The target is a DUF2383 domain-containing protein from a Clostridiales bacterium: MEAIAENKTKRVFAENEAELLNECMKSVLLGMQSLDVVEKVAVGELNAYVKQQMGEYAALSERVSARMKELDVEPEIYGSFKQKWQKKMVKLSIFGDKSNSNIAEKLIKGTNMGITDLTRCLNDNSISVSDETARIAADVLAFFSGSVEALKKFL

The starting design is an 89-residue minibinder: DDDDKDELISILKEIIKDLSKLLKRLRKNGGASEKIVAKLRDLIRRLIEAIESIEKGDSNSETIEKIIDKIFKFGFRWQAFIDDEVEHH

Structure prediction before any mutation:
């Protein structure tokens, strides 16, 4: 009885770990795809900022990936479709107005959607994940929040 | 101008291509709900109509923005696509 209940608890914990880590990875990768598109269009100070942000996103993706590998979490199977879709959505969103102001607006809106989704996932799973995984999610959220604040000066 | 219209049409055609591949996979696998299939067909139809409108010169930024908004909202319903086994072989 005790061994069966402990195994069920470990399975639920592992599933919550995987859910939160995959949400982190999705949010980071979609942001990276957005910046890849924007980097080719943005000019001046915004371009420099976007390039710096791409480095930060890459570091976060490696951190999330390392944790996923540590816990034997498999990547989401539809990730490549979502990434292709994100690139096209970003291209459309800035097509008609390539000004730094419009680009910043679109990046803020997209990042805020990511904040909302990851925050919801963290709140749903924070009790049932390890402290290290919860910390990674909180650090991703803090990074997104800082990005939104920094982008405001380009509006 | 004409280069901008060609670029927009090219982007929309790529989206239609991706959605058509998704629709084909969903029909081939047999597990997709008729509701999801109908939504995909409607979106593809609207995109084709948008391209035709752009080619005629009737489009304005407001009309294009409405299309982008619908595509963006459709993208946030990823769960329906995942549940319908988009990656299943």
């Amino acid at each position: 009885m005790e061994a069966i209940a402990e195994n069920k608890t470990k399975r639920v914990f592992a599933e919550n770990e995987a859910e939160l880590l995959n949400e982190c990875m999705k949010s980071v990768l979609l942001g990276m795809q957005s910046l890849d598109v924007v980097e080719k269009v943005a000019v001046g100070e915004l371009n420099a900022y976007v390039k710096q942000q791409m480095g930060e996103y890459a570091a976060l993706s490696e951190r999330v990936s390392a944790r996923m590998k540590e816990l034997d979490v498999e990547p989401e199977i539809y990730g490549s479709f979502k990434q292709k879709w994100q690139k096209k959505m970003v291209k459309l969103s800035i097509f008609g107005d390539k000004s730094n102001s419009n680009i910043a607006e679109k990046l803020i809106k997209g990042t805020n959607m990511g904040i909302t989704d990851l925050t919801r996932c963290l709140n749903d799973n924070s009790i049932s994940v390890s402290d290290e995984t919860a910390r990674i999610a909180a650090d991703v959220l803090a990074f997104f929040s800082g990005s939104v604040e920094a982008l405001k000066k380009f509006l | 101008d004409d280069d901008d219209k060609d670029e927009l049409i090219s982007i929309l055609k790529e989206i239609i291509k991706d959605l058509s591949k998704l629709l084909k996979r969903l029909r081939k696998n047999g597990g997709a709900s008729e509701k999801i299939v109908a939504k995909l067909r409607d979106l593809i139809r609207r995109l084709i109509e948008a391209i035709e409108s752009i080619e005629k010169g009737d489009s304005n930024s407001e009309t294009i923005e409405k299309i982008i908004d619908k595509i963006f909202k459709f993208g946030f319903r990823w769960q329906a696509f995942i549940d319908d086994e988009v990656e299943h072989h």

The site centres on a target helix that presents the hydrophobic side chains of F81, W85, M89, L92 and F95 alongside the positively charged K88. The binder meets it with helices 1 and 3, and also reaches target Y78 in the adjoining loop. All structures and outcomes here are computed, with nothing measured in a laboratory.

The first design, L8F+I15P, has lower predicted affinity than the start. In binder helix 1, L8 originally rests against target F95, and I15 against W85, K88 and L92. The variant cannot be placed reliably on the target. Proline probably disrupts the helix, though its effect cannot be separated from that of L8F.

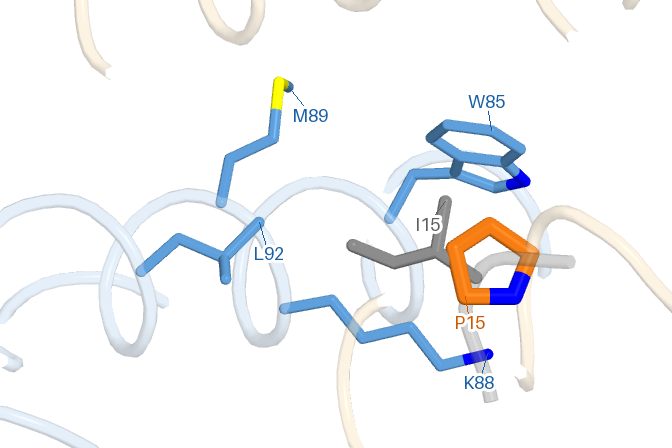
I15P near target W85, K88, M89 and L92, with the old side chain gray, the new one orange and target residues blue. These views use one predicted model apiece and draw its polar contacts as dashes; a bond that most other predictions lack is treated as absent in the text.

With I15V+I68L, predicted affinity decreases. Binder I15 and I68 approach target L92 from helices 1 and 3 respectively. Both changes keep the hydrocarbon character, which suggests that size and shape matter here, but the modelled complex is too uncertain to show new contacts.

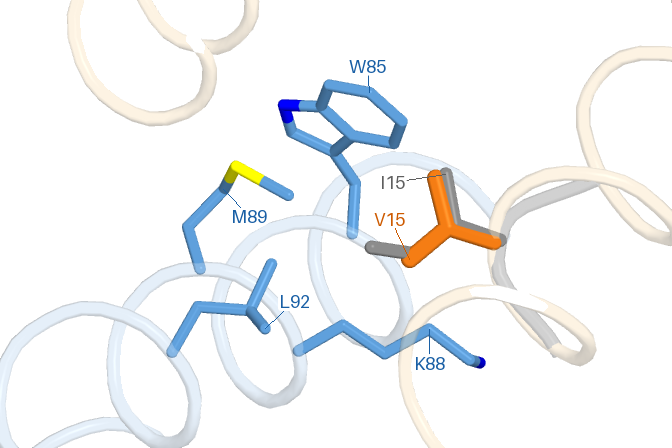
I15V with target W85, K88, M89 and L92.

L8W+I15T also lowers predicted affinity. It puts a bulky ring where binder L8 met target F95, and a small polar side chain where I15 met W85 and L92. No dependable pose emerges, so crowding and lost hydrophobic contact remain only possible causes.

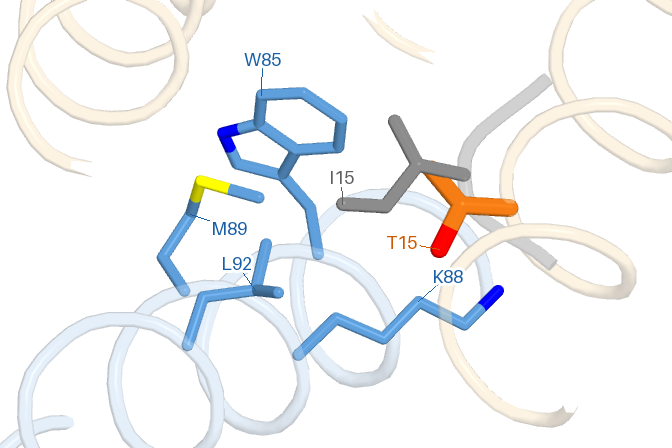
I15T beside target W85, K88, M89 and L92.

For E14V+I82Y, predicted affinity is lower, again without a reliable pose. Binder E14 lies against target K88, so valine removes a negative charge beside a lysine. Binder I82, in helix 3, has no consistent target contact, and tyrosine may be too large there. Either change could be responsible.

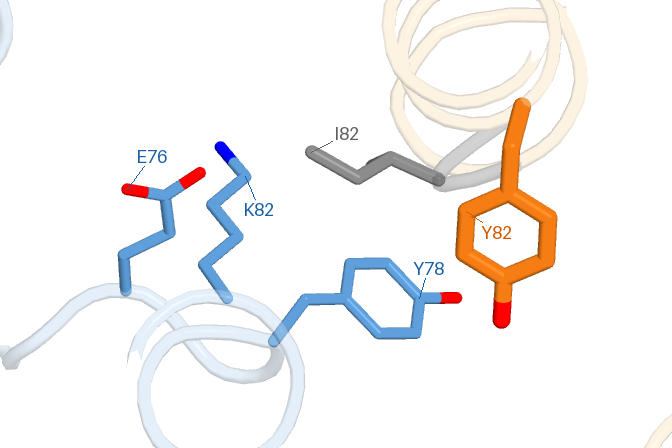
I82Y laid onto the earlier design's pose, near target E76, Y78 and K82.

I15M+I71A+V86E leaves predicted affinity about the same, so the start remains the best design so far. Binder M15 keeps isoleucine's partners, target W85, K88 and L92. In helix 3, A71 gives up target M89 and only grazes W85, while E86 loses valine's contact with Y78. The binder also shifts, taking its F76 off target M113. Gains and losses may be cancelling.

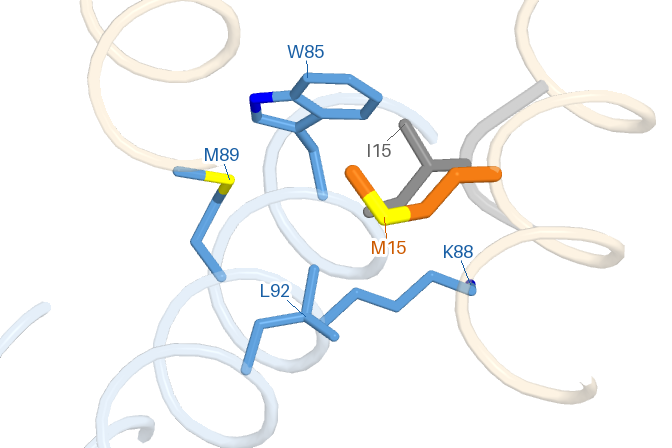
I15M among target W85, K88, M89 and L92.

Predicted affinity increases with D4K, which is carried forward. This helix 1 position only brushes target F95, whether as aspartate or lysine, so direct contacts do not explain why reversing its charge helps.

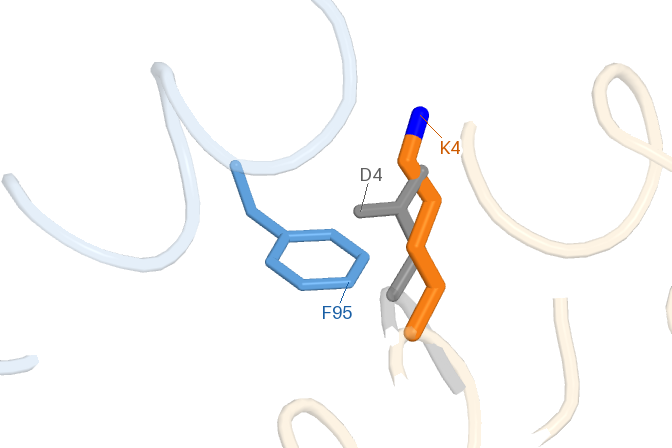
D4K near target F95.

Adding I68A+V86E gives much higher predicted affinity, and both changes are kept. Binder A68 stays against target F95 but no longer reaches L92. Binder V86 has no consistent partner in the D4K design, whereas E86 forms a salt bridge with target K82, lies against Y78 and hydrogen-bonds to its backbone. These interactions plausibly anchor the end of helix 3, despite contact with the like-charged target E76. Elsewhere, binder I11 gains target K91 and binder I15 loses M89. V86E cannot take sole credit, since it made no such contacts alongside I15M+I71A.

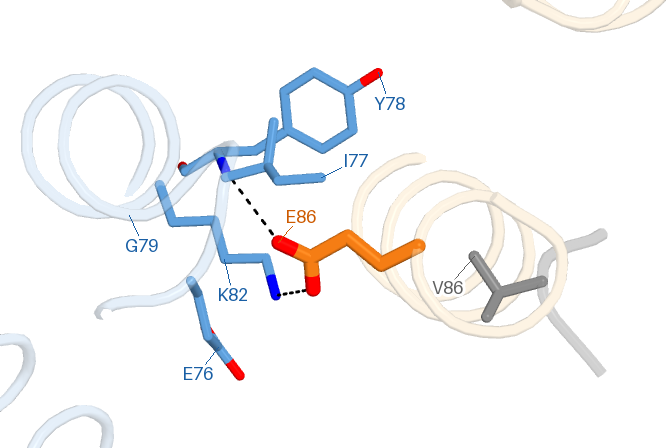
V86E with target E76, Y78 and K82, the old binder laid onto the new pose.

G31H+I82V increases predicted affinity further and becomes the best design so far. Binder position 31 lies in a loop and does not engage the target before or after. V82 loses isoleucine's glancing contact with target K82, and binder E86 no longer rests on Y78. The contacts offer no clear reason for the gain.

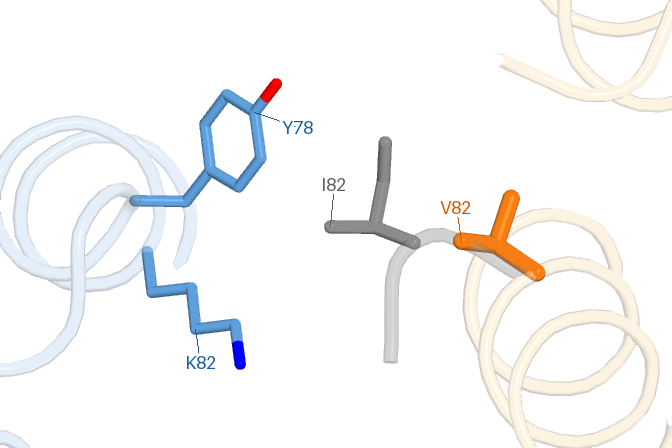
I82V near target Y78 and K82.

With I15Q+D18E+E65D, predicted affinity decreases sharply. Beforehand, binder I15 lies against target K88, D18 forms a salt bridge with that lysine while touching F81 and K84, and E65 in helix 3 meets F95 and G96. The variant has no trustworthy pose. Charges are preserved, so the likely costs are a polar amide at position 15 or the altered reach of the acidic side chains.

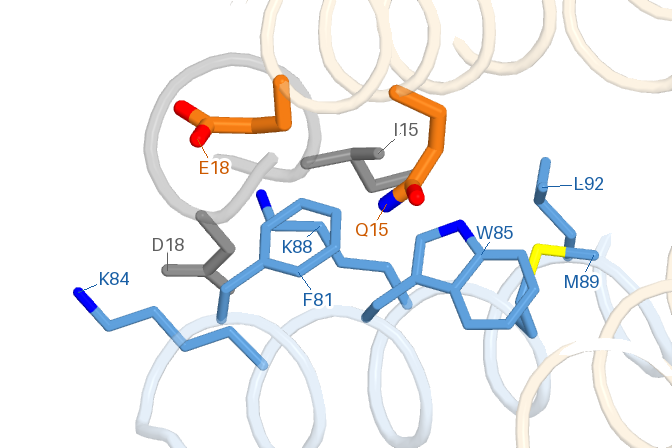
I15Q+D18E with target F81, K84, W85, K88, M89 and L92.

L22I gives much lower predicted affinity. In helix 1, leucine spans the rings of target Y78 and F81, whereas isoleucine reaches only F81. Contacts farther along the helix also disappear, including binder I11 with target K91 and the salt bridge from binder E14 to K88. Moving the side-chain branch nearer the backbone appears to disturb how the whole helix sits.

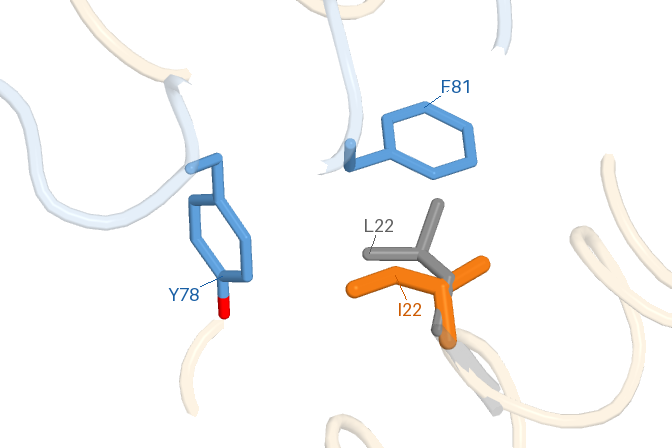
L22I beside target Y78 and F81.

Predicted affinity is higher for I15M+K24A+W78F, and these changes are carried forward. Where binder I15 touched only target K88, the longer, flexible methionine also reaches W85, M89 and L92. Binder F78, in helix 3, keeps tryptophan's contacts with target F81 and W85, and position 24 stays off the interface. Binder E14 gains a salt bridge to target K91, while binder Q79 loses a hydrogen bond to W85. Fuller packing by M15 is a plausible cause, but it is not isolated, and the earlier design containing it showed no net gain.

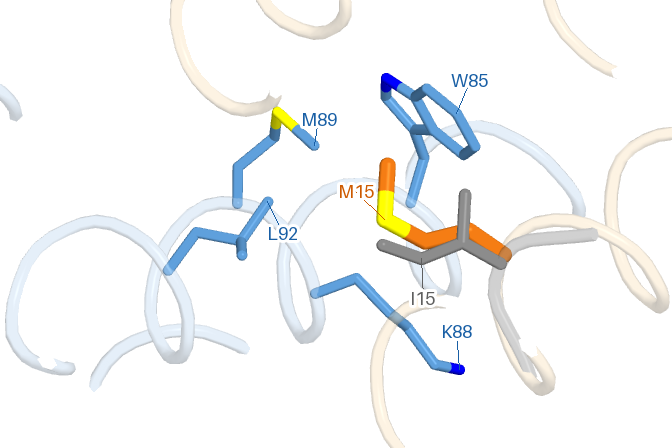
I15M with target W85, K88, M89 and L92.

F72E+Q79F leaves predicted affinity essentially unchanged and is not kept. In binder helix 3, E72 retains target L92 and S93 but loses M89. F79 keeps glutamine's contact with target W85 and adds L30 and K82. Packing gained at one position may offset packing lost at the other.

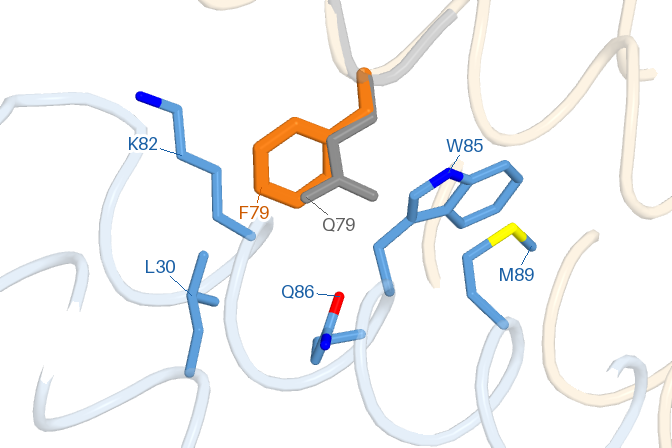
Q79F among target L30, K82, W85, Q86 and M89.

I11F causes a large decrease in predicted affinity. The ring meets the same target residues as isoleucine: K88, K91 and L92. Its helix 1 neighbours suffer, however, as binder E7 loses a salt bridge to target K98, and E14 loses its bridge to K91 and its packing against K88. The extra bulk may hold these partners apart.

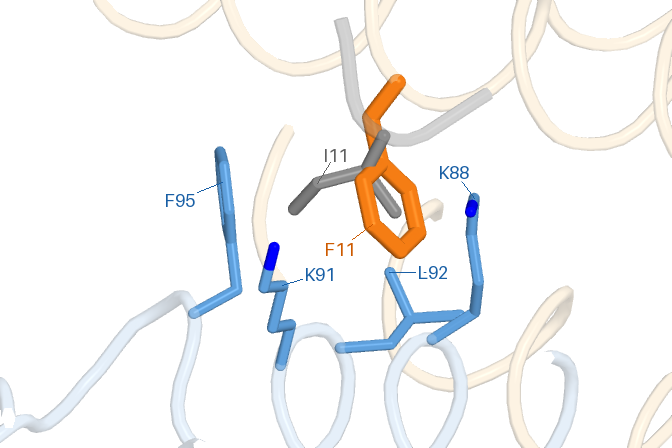
I11F with target K88, K91, L92 and F95.

Predicted affinity holds about level with L43M+E65W, which is set aside. M43, in binder helix 2, touches target W85 as leucine did, and W65 meets F95 and G96 as glutamate did. The large ring finds no new partner, while binder M15 loses target M89 and binder I71 loses L92.

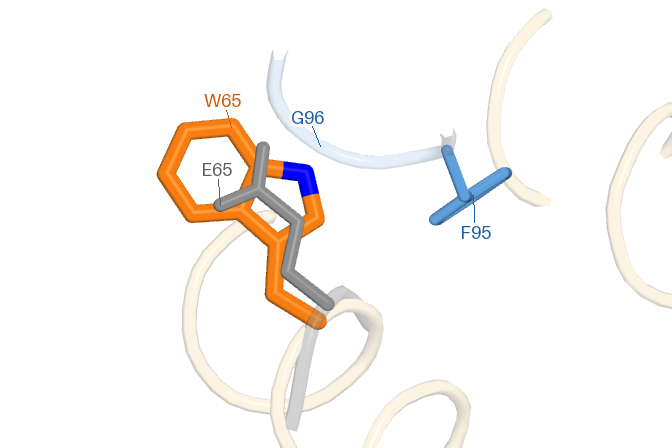
E65W beside target F95 and G96.

R25D+E65N makes little difference to predicted affinity, and the best design so far stands. Binder D25 loses arginine's marginal contact with target I77, and N65 only skims F95 and G96. Together with the tryptophan variant, this suggests that glutamate is not essential at position 65.

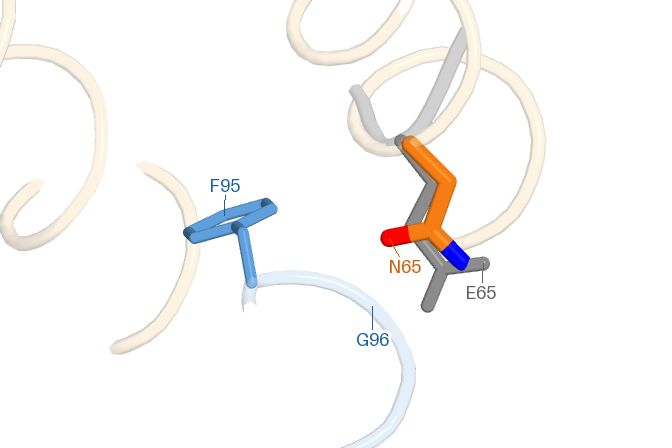
E65N near target F95 and G96.

With I11E, predicted affinity decreases. Glutamate forms salt bridges with target K88 and K91, replacing isoleucine's packing against those lysines and L92. Binder E14 loses its own bridge to K91, and binder M15 and D18 lose target M89 and F81 respectively. The new charge pairs apparently do not repay these losses. Lysine has a long hydrocarbon stem, so a hydrophobic neighbour can suit it better than an acid.

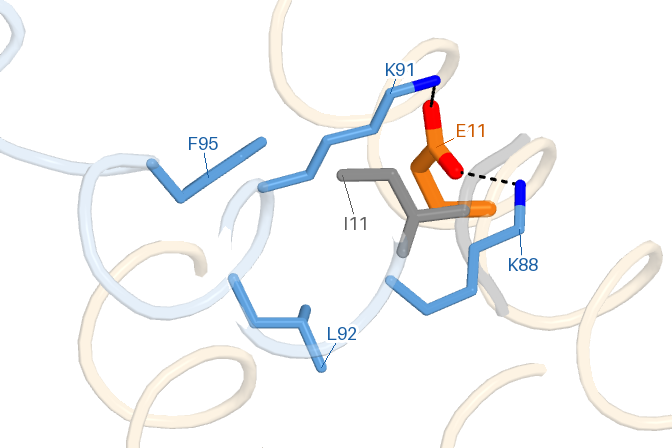
I11E with target K88, K91, L92 and F95.

The best design overall is D4K+I15M+K24A+G31H+I68A+W78F+I82V+V86E, with much higher predicted affinity than the start and a confidently modelled interface: DDDKKDELISILKEMIKDLSKLLARLRKNGHASEKIVAKLRDLIRRLIEAIESIEKGDSNSETIEKIADKIFKFGFRFQAFVDDEEEHH

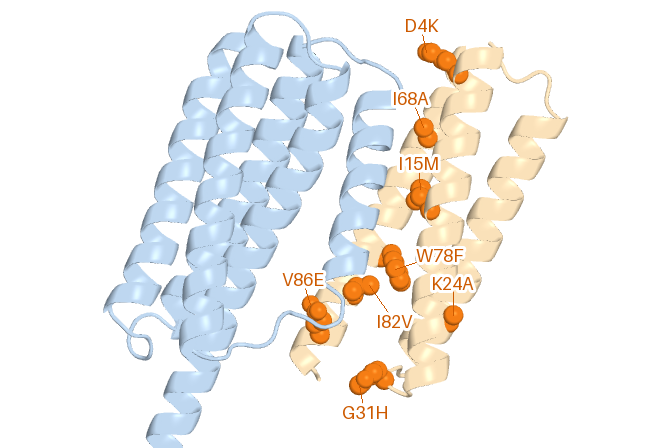
The final complex, with the target pale blue, the binder pale orange and side chains that differ from the start as orange spheres.

Against this target, the predictions favor closely fitted hydrophobic side chains along the strip from Y78 to F95. On binder helix 1, that means isoleucine at 11 against target K88, K91 and L92, and leucine at 22 across Y78 and F81, both supported by single changes. Combined changes point, less firmly, to methionine or isoleucine at binder position 15. On helix 3, either phenylalanine or tryptophan at 78 covers target F81 and W85, and alanine suffices at 68.

Around this core, the predictions favor acidic binder residues paired with target lysines: E7 with K98, E14 with K88 and K91, D18 with K88, D83 with K26 and K82, and E86 with K82 and the nearby loop backbone. They disfavor phenylalanine or glutamate at binder position 11, isoleucine at 22, and designs that put proline, a shorter side chain or a polar one at 15.